# Editing a nanobody against a Weissella acetyltransferase

The target is a GNAT family acetyltransferase from Weissella: MNLIKLKFELAKITDVNKIIKMYKSGFKELFERYHDIDTNPYMESKEVISRKIRQQNSYFFFLIYNQHEVGLIRVMTDSEDKARAKISPILILPQYQNNGFAQSALFHIENKFSNVKEWNIDTIKQETKLLHLYTKSGYTLTSQPELHIKNGMDLVFLTKYV

The starting binder is a 119-residue nanobody: QVKLQESGGGLVQPGESLTLSCAVSVRLLFIMNLGWYRQAPGKQREMVASISSDGTTNYLDSVKGRFTVSRDNTKNTVKLQMNSLKPEDTAIYYCNAEEEFTYIIYGYWGQGTQVTVSS

Predicted complex (target, then binder):
């Protein structure tokens, strides 16, 4: 597997509007598919994003390839167990999708958080392309029951142990 | 998987105090809010007190100054100190935890503990 070299640039509070723009671009298709007005990241407010940036154990990173911001990844570490983390979300901007950036980000983020031994992700069961990406990256479905959001939209949980 | 276990409920006289405790049995990776709701017979469930991950608290107006919510992140517990209890505080008290997932903020609920304030 040829992994693309990415830089991770930690977001600052002054980047709130940039993150909102990336959310709107990266989650637009899912929002249009599921029409989940109250829950979709596409609709997240400036206030919510600002809180997430200030939050302890919550880190937004811009994904940089050849001086281009191709997406972002958010890592949340467990305050009670520093060996545990969650990715929520990872997004690649539409124009950069299908170029291996998501797979490379999932791989390289492990080196940035080398103390983390358990990585967790939630995703939509019906988005089979995303499930395939995570499975190919070493994630497996957990025993946690899926959560029904609405007809045709169920949340599933995956874990990777490193 | 996730379980919230309330304790500390009971029967008390007006003016007395109780401490409710809730243990979150979890591998919750991120808890946005912990808190307490109550429901009296024939009434809707109402928020009593909440505490966010950054320590910000919110209280129902009728309990401000009498109730104090706190959390112990090392023990995954939330507590509600209830002072100067009144008959109107009689209710089933529910522990609530909110976890942030990518596509939803999901709420976990305990089974409830009865608080009865009688004369």
């Amino acid at each position: 597997m040829n992994l693309i070299k990415l830089k991770f640039e930690l977001a600052k509070i002054t980047d709130v509007n940039k993150i909102i723009k990336m959310y709107k671009s990266g989650f637009k298709e899912l929002f249009e598919r599921y029409h989940d007005i109250d829950t979709n990241p596409y609709m997240e407010s400036k206030e919510v994003i600002s809180r997430k940036i200030r939050q302890q154990n919550s880190y937004f990173f811009f994904l940089i390839y050849n001086q281009h911001e191709v997406g972002l990844i958010r890592v949340m570490t467990d305050s009670e167990d520093k060996a545990r983390a969650k990715i929520s979300p990872i997004l690649i901007l539409p124009q950069y999708q299908n170029n291996g950036f998501a797979q490379s980000a999932l791989f390289h983020i492990e080196n940035k958080f080398s103390n983390v031994k358990e990585w967790n992700i939630d995703t939509i069961k019906q988005e089979t392309k995303l499930l395939h990406l995570y499975t190919k990256s070493g994630y497996t479905l957990t025993s946690q029951p899926e959560l029904h959001i609405k007809n045709g939209m169920d949340l599933v949980f995956l874990t990777k142990y490193v | 998987q996730v379980k919230l276990q309330e304790s500390g409920g009971g029967l008390v006289q007006p003016g007395e105090s109780l401490t409710l405790s809730c243990a979150v049995s979890v591998r919750l990776l991120f808890i946005m809010n912990l808190g307490w709701y109550r429901q009296a017979p024939g009434k809707q469930r109402e928020m009593v007190a909440s505490i966010s991950s950054d320590g910000t608290t919110n209280y129902l107006d009728s309990v401000k100054g009498r109730f104090t919510v706190s959390r112990d992140n090392t023990k995954n517990t939330v507590k509600l100190q209830m002072n100067s209890l009144k008959p109107e505080d009689t209710a089933i008290y529910y522990c609530n935890a909110e976890e942030e997932f990518t596509y939803i903020i999901y709420g976990y609920w305990g089974q409830g503990t009865q608080v009865t304030v009688s004369s």

The site spans several target strands and neighboring helices. The binder's CDR3 loop supplies most contacts, reaching charged target residues such as R74 and D122 and hydrophobic ones such as L30, L147 and F157. CDR1 lies beside target M76 and R84. Numbering runs sequentially along each chain rather than following an antibody scheme.

All structures and binding changes here are computed, not measured. Each mutant is compared with the baseline, the best design so far.

## Mutant 1

Does Y to F at position 103, in CDR3, make a tighter or looser binder?

Result: Neither; predicted affinity is about level, and the baseline stays.

Both rings sit against target L30, P41, T123 and I124, and phenylalanine trades target L155 for F27. The hydroxyl appears dispensable in this largely hydrophobic pocket.

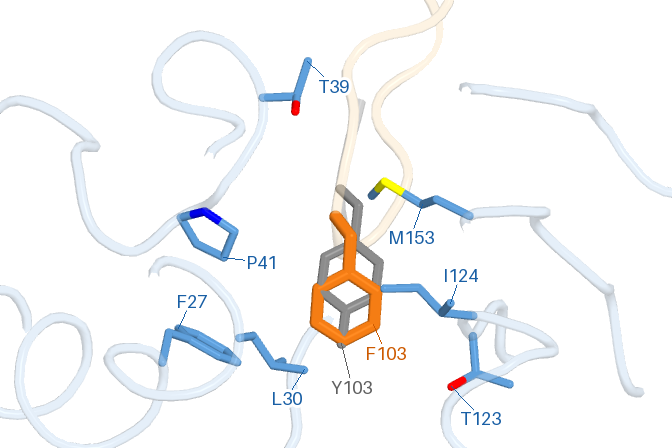
Y to F at position 103, with the old side chain gray, the new one orange, and target residues including F27, L30 and I124 blue. Each close-up shows one of several predicted models, with close polar atoms joined by dashes; the description keeps to bonds found in a majority of the models.

## Mutant 2

Does binding drop with L to E at position 29 and Y to D at position 108?

Result: Yes, predicted binding drops, and neither edit is kept.

In the baseline, binder L29 rests against target R84 and N120, while binder Y108 grazes target Q144. The mutant cannot be placed reliably, so contacts cannot show which new acid matters.

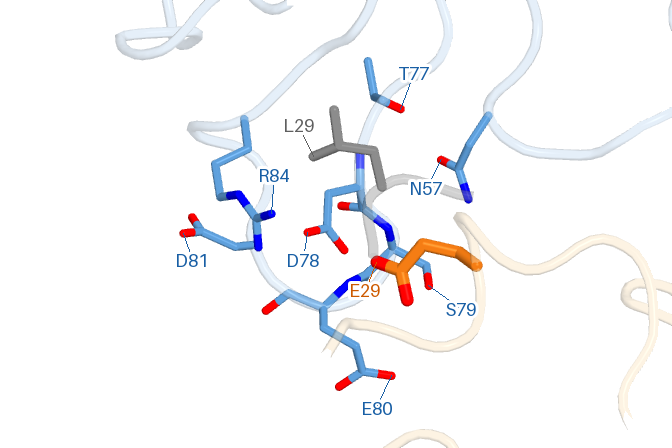
L to E at position 29, overlaid on the earlier design's pose near target D78, E80 and R84.

## Mutant 3

What do Y to H at position 103 and Y to F at position 106 do to the complex?

Result: They are predicted to weaken it, so the baseline stands.

Binder Y103 normally occupies the pocket by target L30, and binder Y106 leans on target L147. Smaller, more polar histidine may suit that pocket poorly, but the pose is uncertain and the edits are not separated.

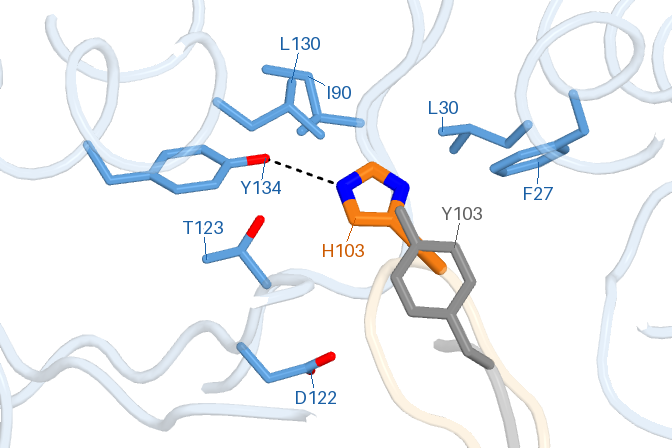
Y to H at position 103, with target F27, L30 and Y134.

## Mutant 4

Is binding better or worse with F to M at position 30 and T to A at position 102?

Result: Worse, by prediction; both edits are dropped.

Methionine only brushes target M76, where phenylalanine sits firmly. Alanine makes backbone hydrogen bonds to target S88 and D122 but cannot replace threonine's side-chain bonds. Either loss could contribute.

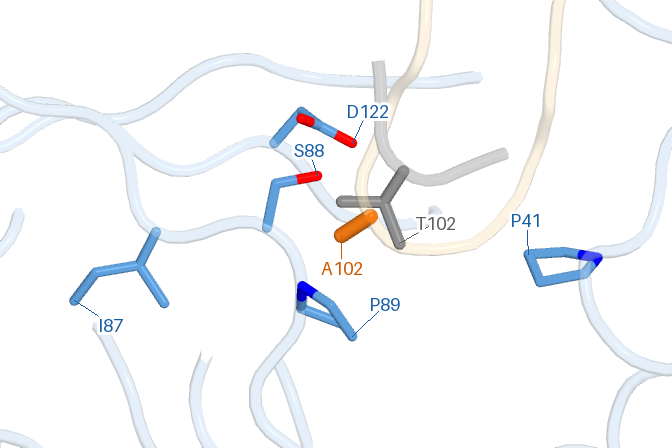
T to A at position 102, with target S88, P89 and D122.

## Mutant 5

Are F to Y at position 30 and F to L at position 101 neutral together?

Result: Yes, modelled binding is about the same, and the baseline is unchanged.

Binder Y30 keeps target M76 and adds Q55. Binder L101 retains target D122, L155 and F157 but loses L147. A gain may offset a loss, or both may matter little.

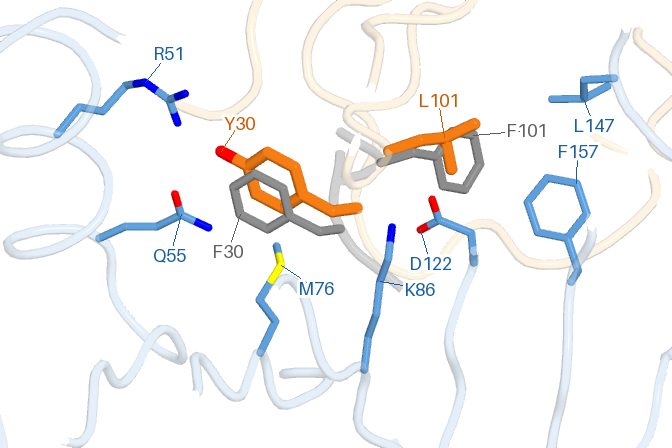
F to Y at position 30 and F to L at position 101, with target Q55, M76, L147 and F157.

## Mutant 6

Is Y to D at position 103 predicted to strengthen or weaken binding?

Result: It is predicted to weaken binding greatly and is discarded.

No dependable pose emerges. A likely cost is replacing a large ring with a short, charged side chain beside hydrophobic target L30 and I124.

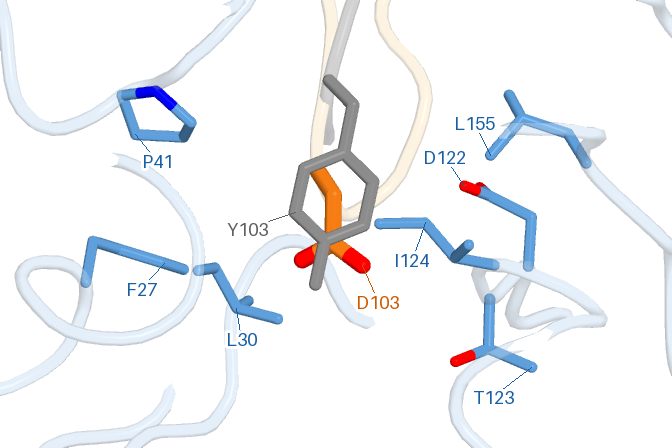
Y to D at position 103, with target L30, D122 and I124.

## Mutant 7

Does F to Y at position 101 give a tighter or looser binder?

Result: Tighter, as computed; this becomes the baseline.

The ring keeps its contacts with target D122, L147, L155 and F157, while the added hydroxyl hydrogen-bonds to target Q144. Gaining a polar bond without sacrificing packing plausibly explains the improvement.

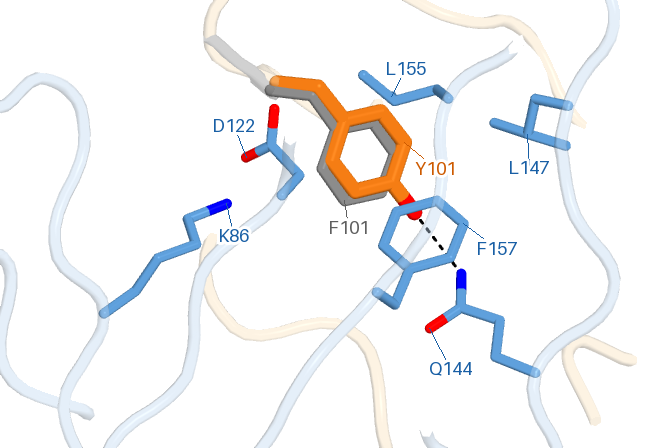
F to Y at position 101, with target Q144, L147 and F157.

## Mutant 8

Does binding fall after T to Q at position 102 and I to L at position 104?

Result: No, predicted binding rises, and both edits carry forward.

Glutamine gives up threonine's bond to target S88 but reaches further, touching I121 and hydrogen-bonding to Y134 and the backbone of I90 and D122. Binder L104 keeps target I149 and exchanges T39 for L155.

The glutamine network is an appealing explanation, though neither edit is tested alone. Meanwhile, binder Y101 loses its bond to target Q144.

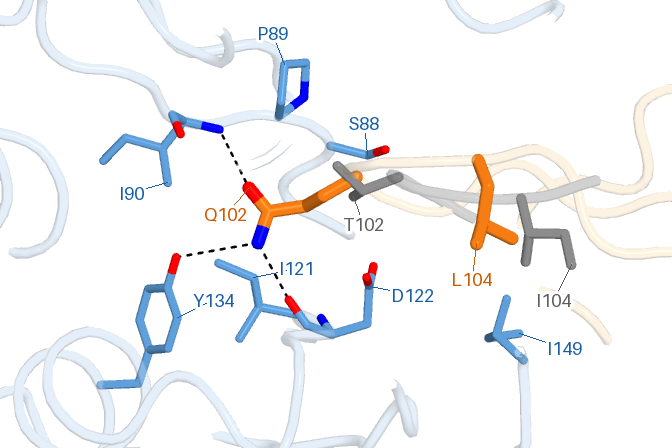
T to Q at position 102 and I to L at position 104, with target I90, D122, Y134 and I149.

## Mutant 9

How do E to D at position 100 and Y to I at position 108 affect the complex's strength?

Result: The modelled complex weakens; neither edit stays.

Binder D100 preserves the salt bridges to target K52 and R74, whereas binder I108 loses the tyrosine's contact with target L147. That lost packing may matter, but the shorter acid cannot be cleared of blame.

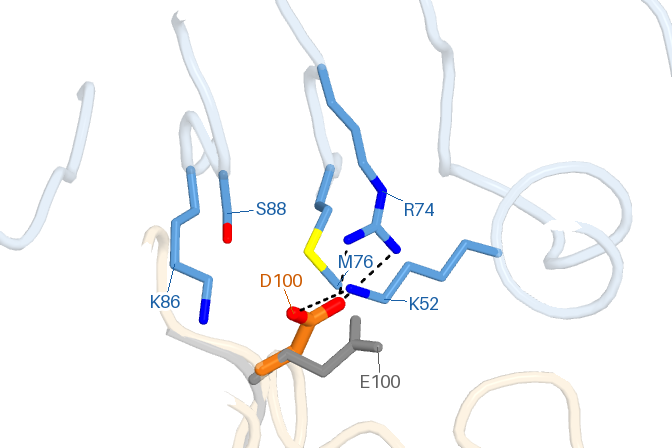
E to D at position 100, with target K52, R74 and K86.

## Mutant 10

With L to T at position 28 and I to G at position 31, does the nanobody bind the target better or worse than the baseline does?

Result: Better, by prediction; both edits join the baseline.

Neither original CDR1 residue touches the target steadily. Now binder T28 lightly meets target D78 and R84, and binder G31 skims target M76. In CDR2, binder D54 gains contacts with target Q55 and Q56. Smaller side chains may let the loops settle differently.

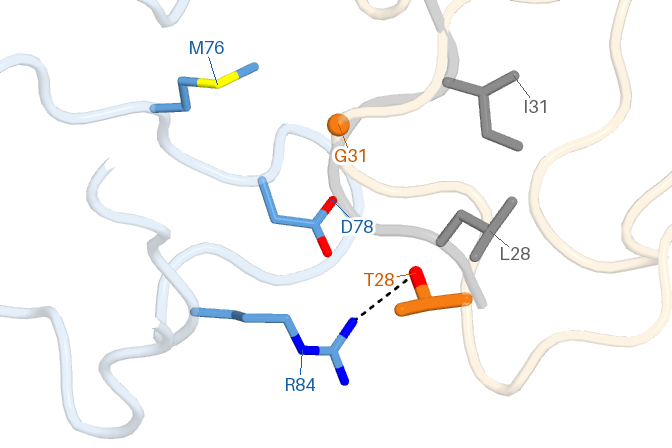
L to T at position 28 and I to G at position 31, with target M76, D78 and R84.

## Mutant 11

Is combining Y to S at position 101 with Y to D at position 103 neutral?

Result: No, it is predicted to be highly detrimental and is not kept.

Serine loses target L147 and F157. Aspartate hydrogen-bonds to target T123 and the I124 backbone but loses F27. These polar bonds apparently cannot make up for removing both rings.

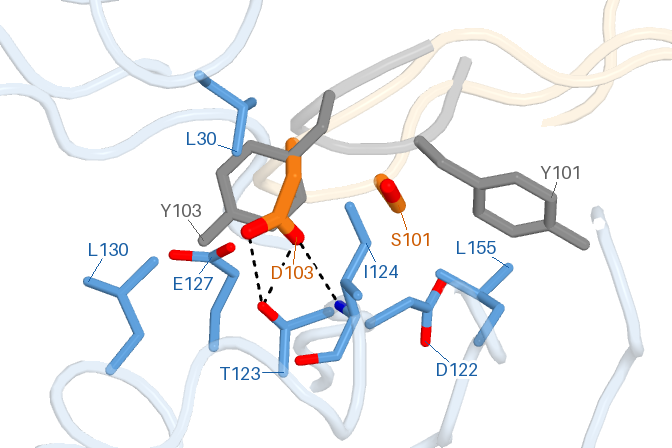
Y to S at position 101 and Y to D at position 103, with target L30, T123, I124 and L155.

## Mutant 12

Should T to D at position 56 and Y to F at position 103 strengthen or weaken binding?

Result: They are predicted to strengthen it, giving a new baseline.

Neither residue at position 56, in CDR2, holds a target contact. Binder F103 stays against target F27, L30, T123 and I124, without the hydrogen bond to T123. Elsewhere, binder T28 gains a hydrogen bond to target D78.

The same edit at 103 is predicted to be neutral in mutant 1, and the local contacts do not explain this gain.

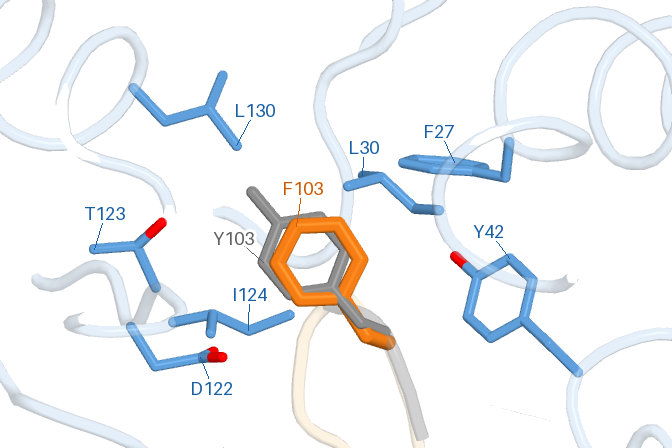
Y to F at position 103, with target F27, L30, T123 and I124.

## Mutant 13

With L to V at position 104 and Y to F at position 106, is binding tighter or looser?

Result: Looser, as modelled; the baseline holds.

Valine keeps target I149 and adds T39 and L155, while phenylalanine retains target L147 and I149. These contacts offer no clear cause, although binder T28 loses its bond to target D78.

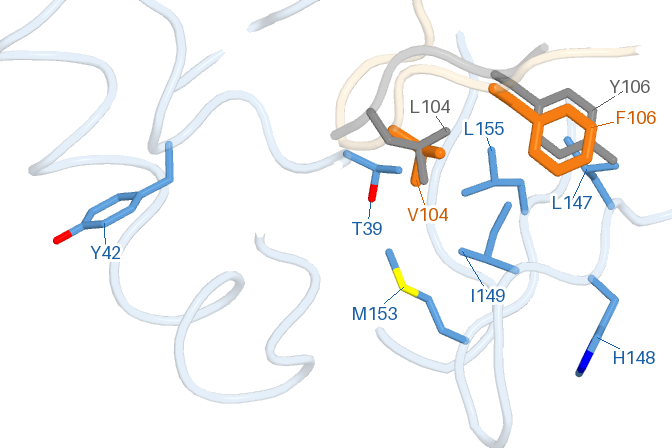
L to V at position 104 and Y to F at position 106, with target T39, L147 and I149.

## Mutant 14

Does binding decline with T to D at position 28 and L to I at position 104?

Result: Yes, predicted binding declines, and both edits are set aside.

Binder T28 hydrogen-bonds to target D78 and R84. Aspartate forms a salt bridge with R84 but puts its negative charge near D78, which may cost more than it gains. Isoleucine keeps target I149 and adds T39; its share of the outcome is unknown.

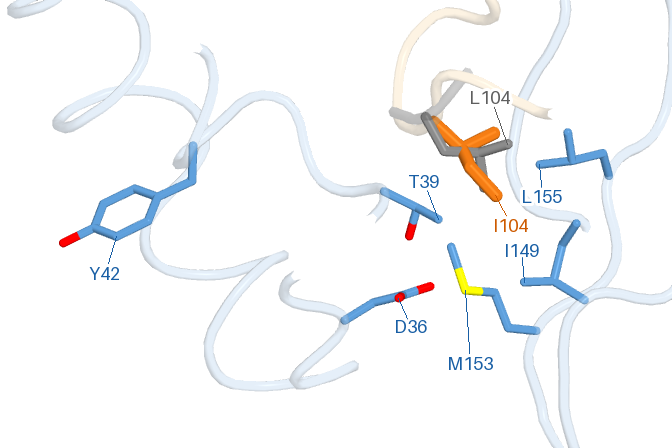
L to I at position 104, with target T39, I149 and L155.

## Mutant 15

What happens to the complex with E to W at position 100 and Y to K at position 101?

Result: It is predicted to become much weaker, so the baseline remains.

Tryptophan lies against target V48, R51 and K52 but forfeits the R74 salt bridge. Lysine loses target L147 and brings a charge beside L155 and F157. Both changes could hurt.

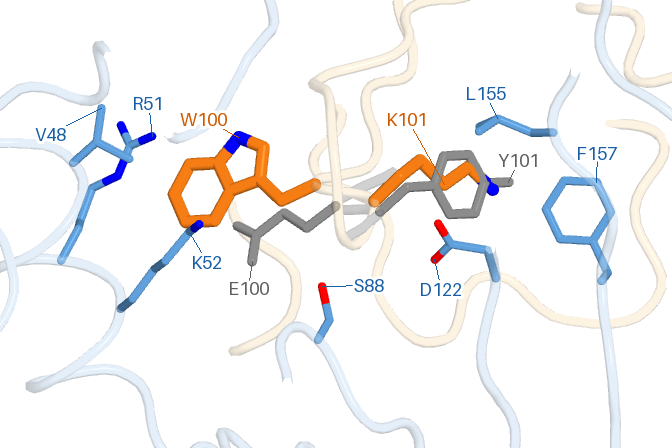
E to W at position 100 and Y to K at position 101, with target R51, K52, D122 and F157.

## Mutant 16

Would a mutant with D to T at position 54 and Y to L at position 101 bind better or worse?

Result: Far worse, by prediction; neither edit is retained.

Threonine still touches target Q56 but loses the bond to its backbone and the contact with Q55. Leucine again misses target L147. Since leucine is tolerated in mutant 5, where it replaces phenylalanine in a different background, it cannot simply take all the blame.

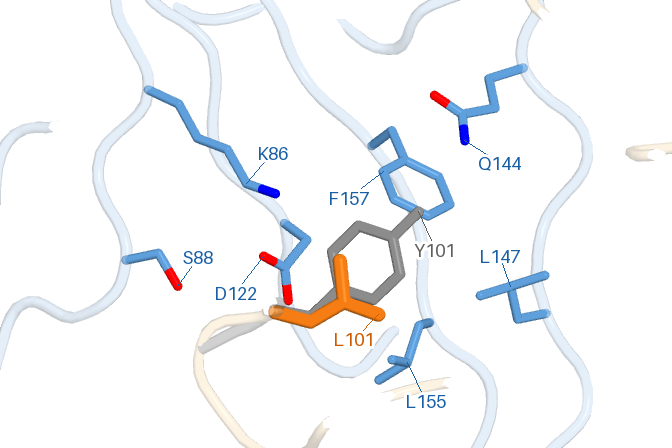
Y to L at position 101, with target L147, L155 and F157.

## Mutant 17

Is Y to E at position 101 neutral for binding?

Result: No, computed binding falls sharply, and the edit is rejected.

Glutamate gains a salt bridge to target K86 but loses L147 and sits close to negatively charged D122. Repulsion and poorer hydrophobic packing probably outweigh the new pairing.

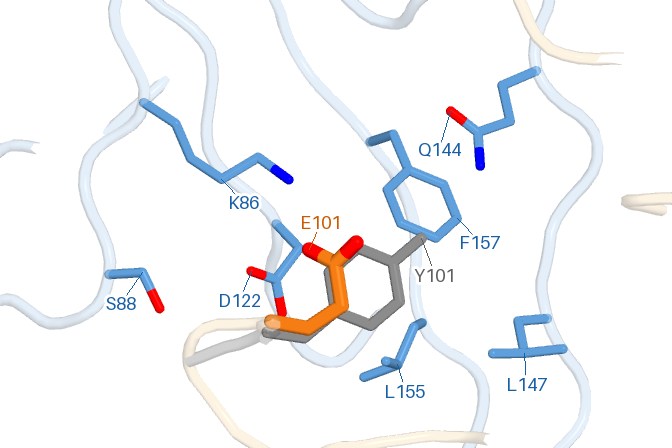
Y to E at position 101, with target K86, D122 and L147.

## What this target wants from a binder

The best design is mutant 12, predicted to bind far better than the start, with a confidently modelled interface: QVKLQESGGGLVQPGESLTLSCAVSVRTLFGMNLGWYRQAPGKQREMVASISSDGDTNYLDSVKGRFTVSRDNTKNTVKLQMNSLKPEDTAIYYCNAEEEYQFLIYGYWGQGTQVTVSS

It carries T28, G31, D56, Y101, Q102, F103 and L104 in place of the starting residues.

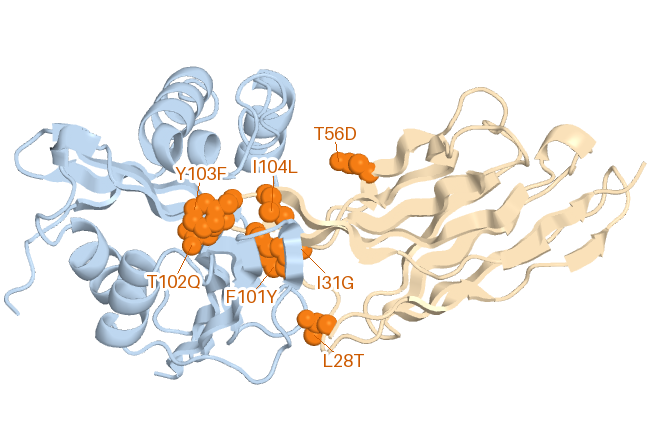
The final complex, with the target pale blue, the binder pale orange and side chains that differ from the start as orange spheres.

The predictions favor an interface built around binder positions 100 to 104. Position 101 does best with tyrosine against target L147, L155 and F157, and position 103 with phenylalanine or tyrosine beside target F27, L30 and I124. Single edits support both preferences.

The other preferences rest on paired edits and are less certain. In CDR3, they are glutamate at 100 facing target R74, glutamine at 102 reaching target Y134, leucine at 104 against target I149, and tyrosines at 106 and 108 by target L147. Outside it, the predictions favor neutral, hydrogen-bonding threonine at 28, an aromatic ring at 30, glycine at 31 and aspartate at 54.

Above all, the predictions argue against an acid at 101 or 103. Even where a charged replacement finds a new salt bridge or hydrogen bond, the designs that keep both rings are expected to bind much better.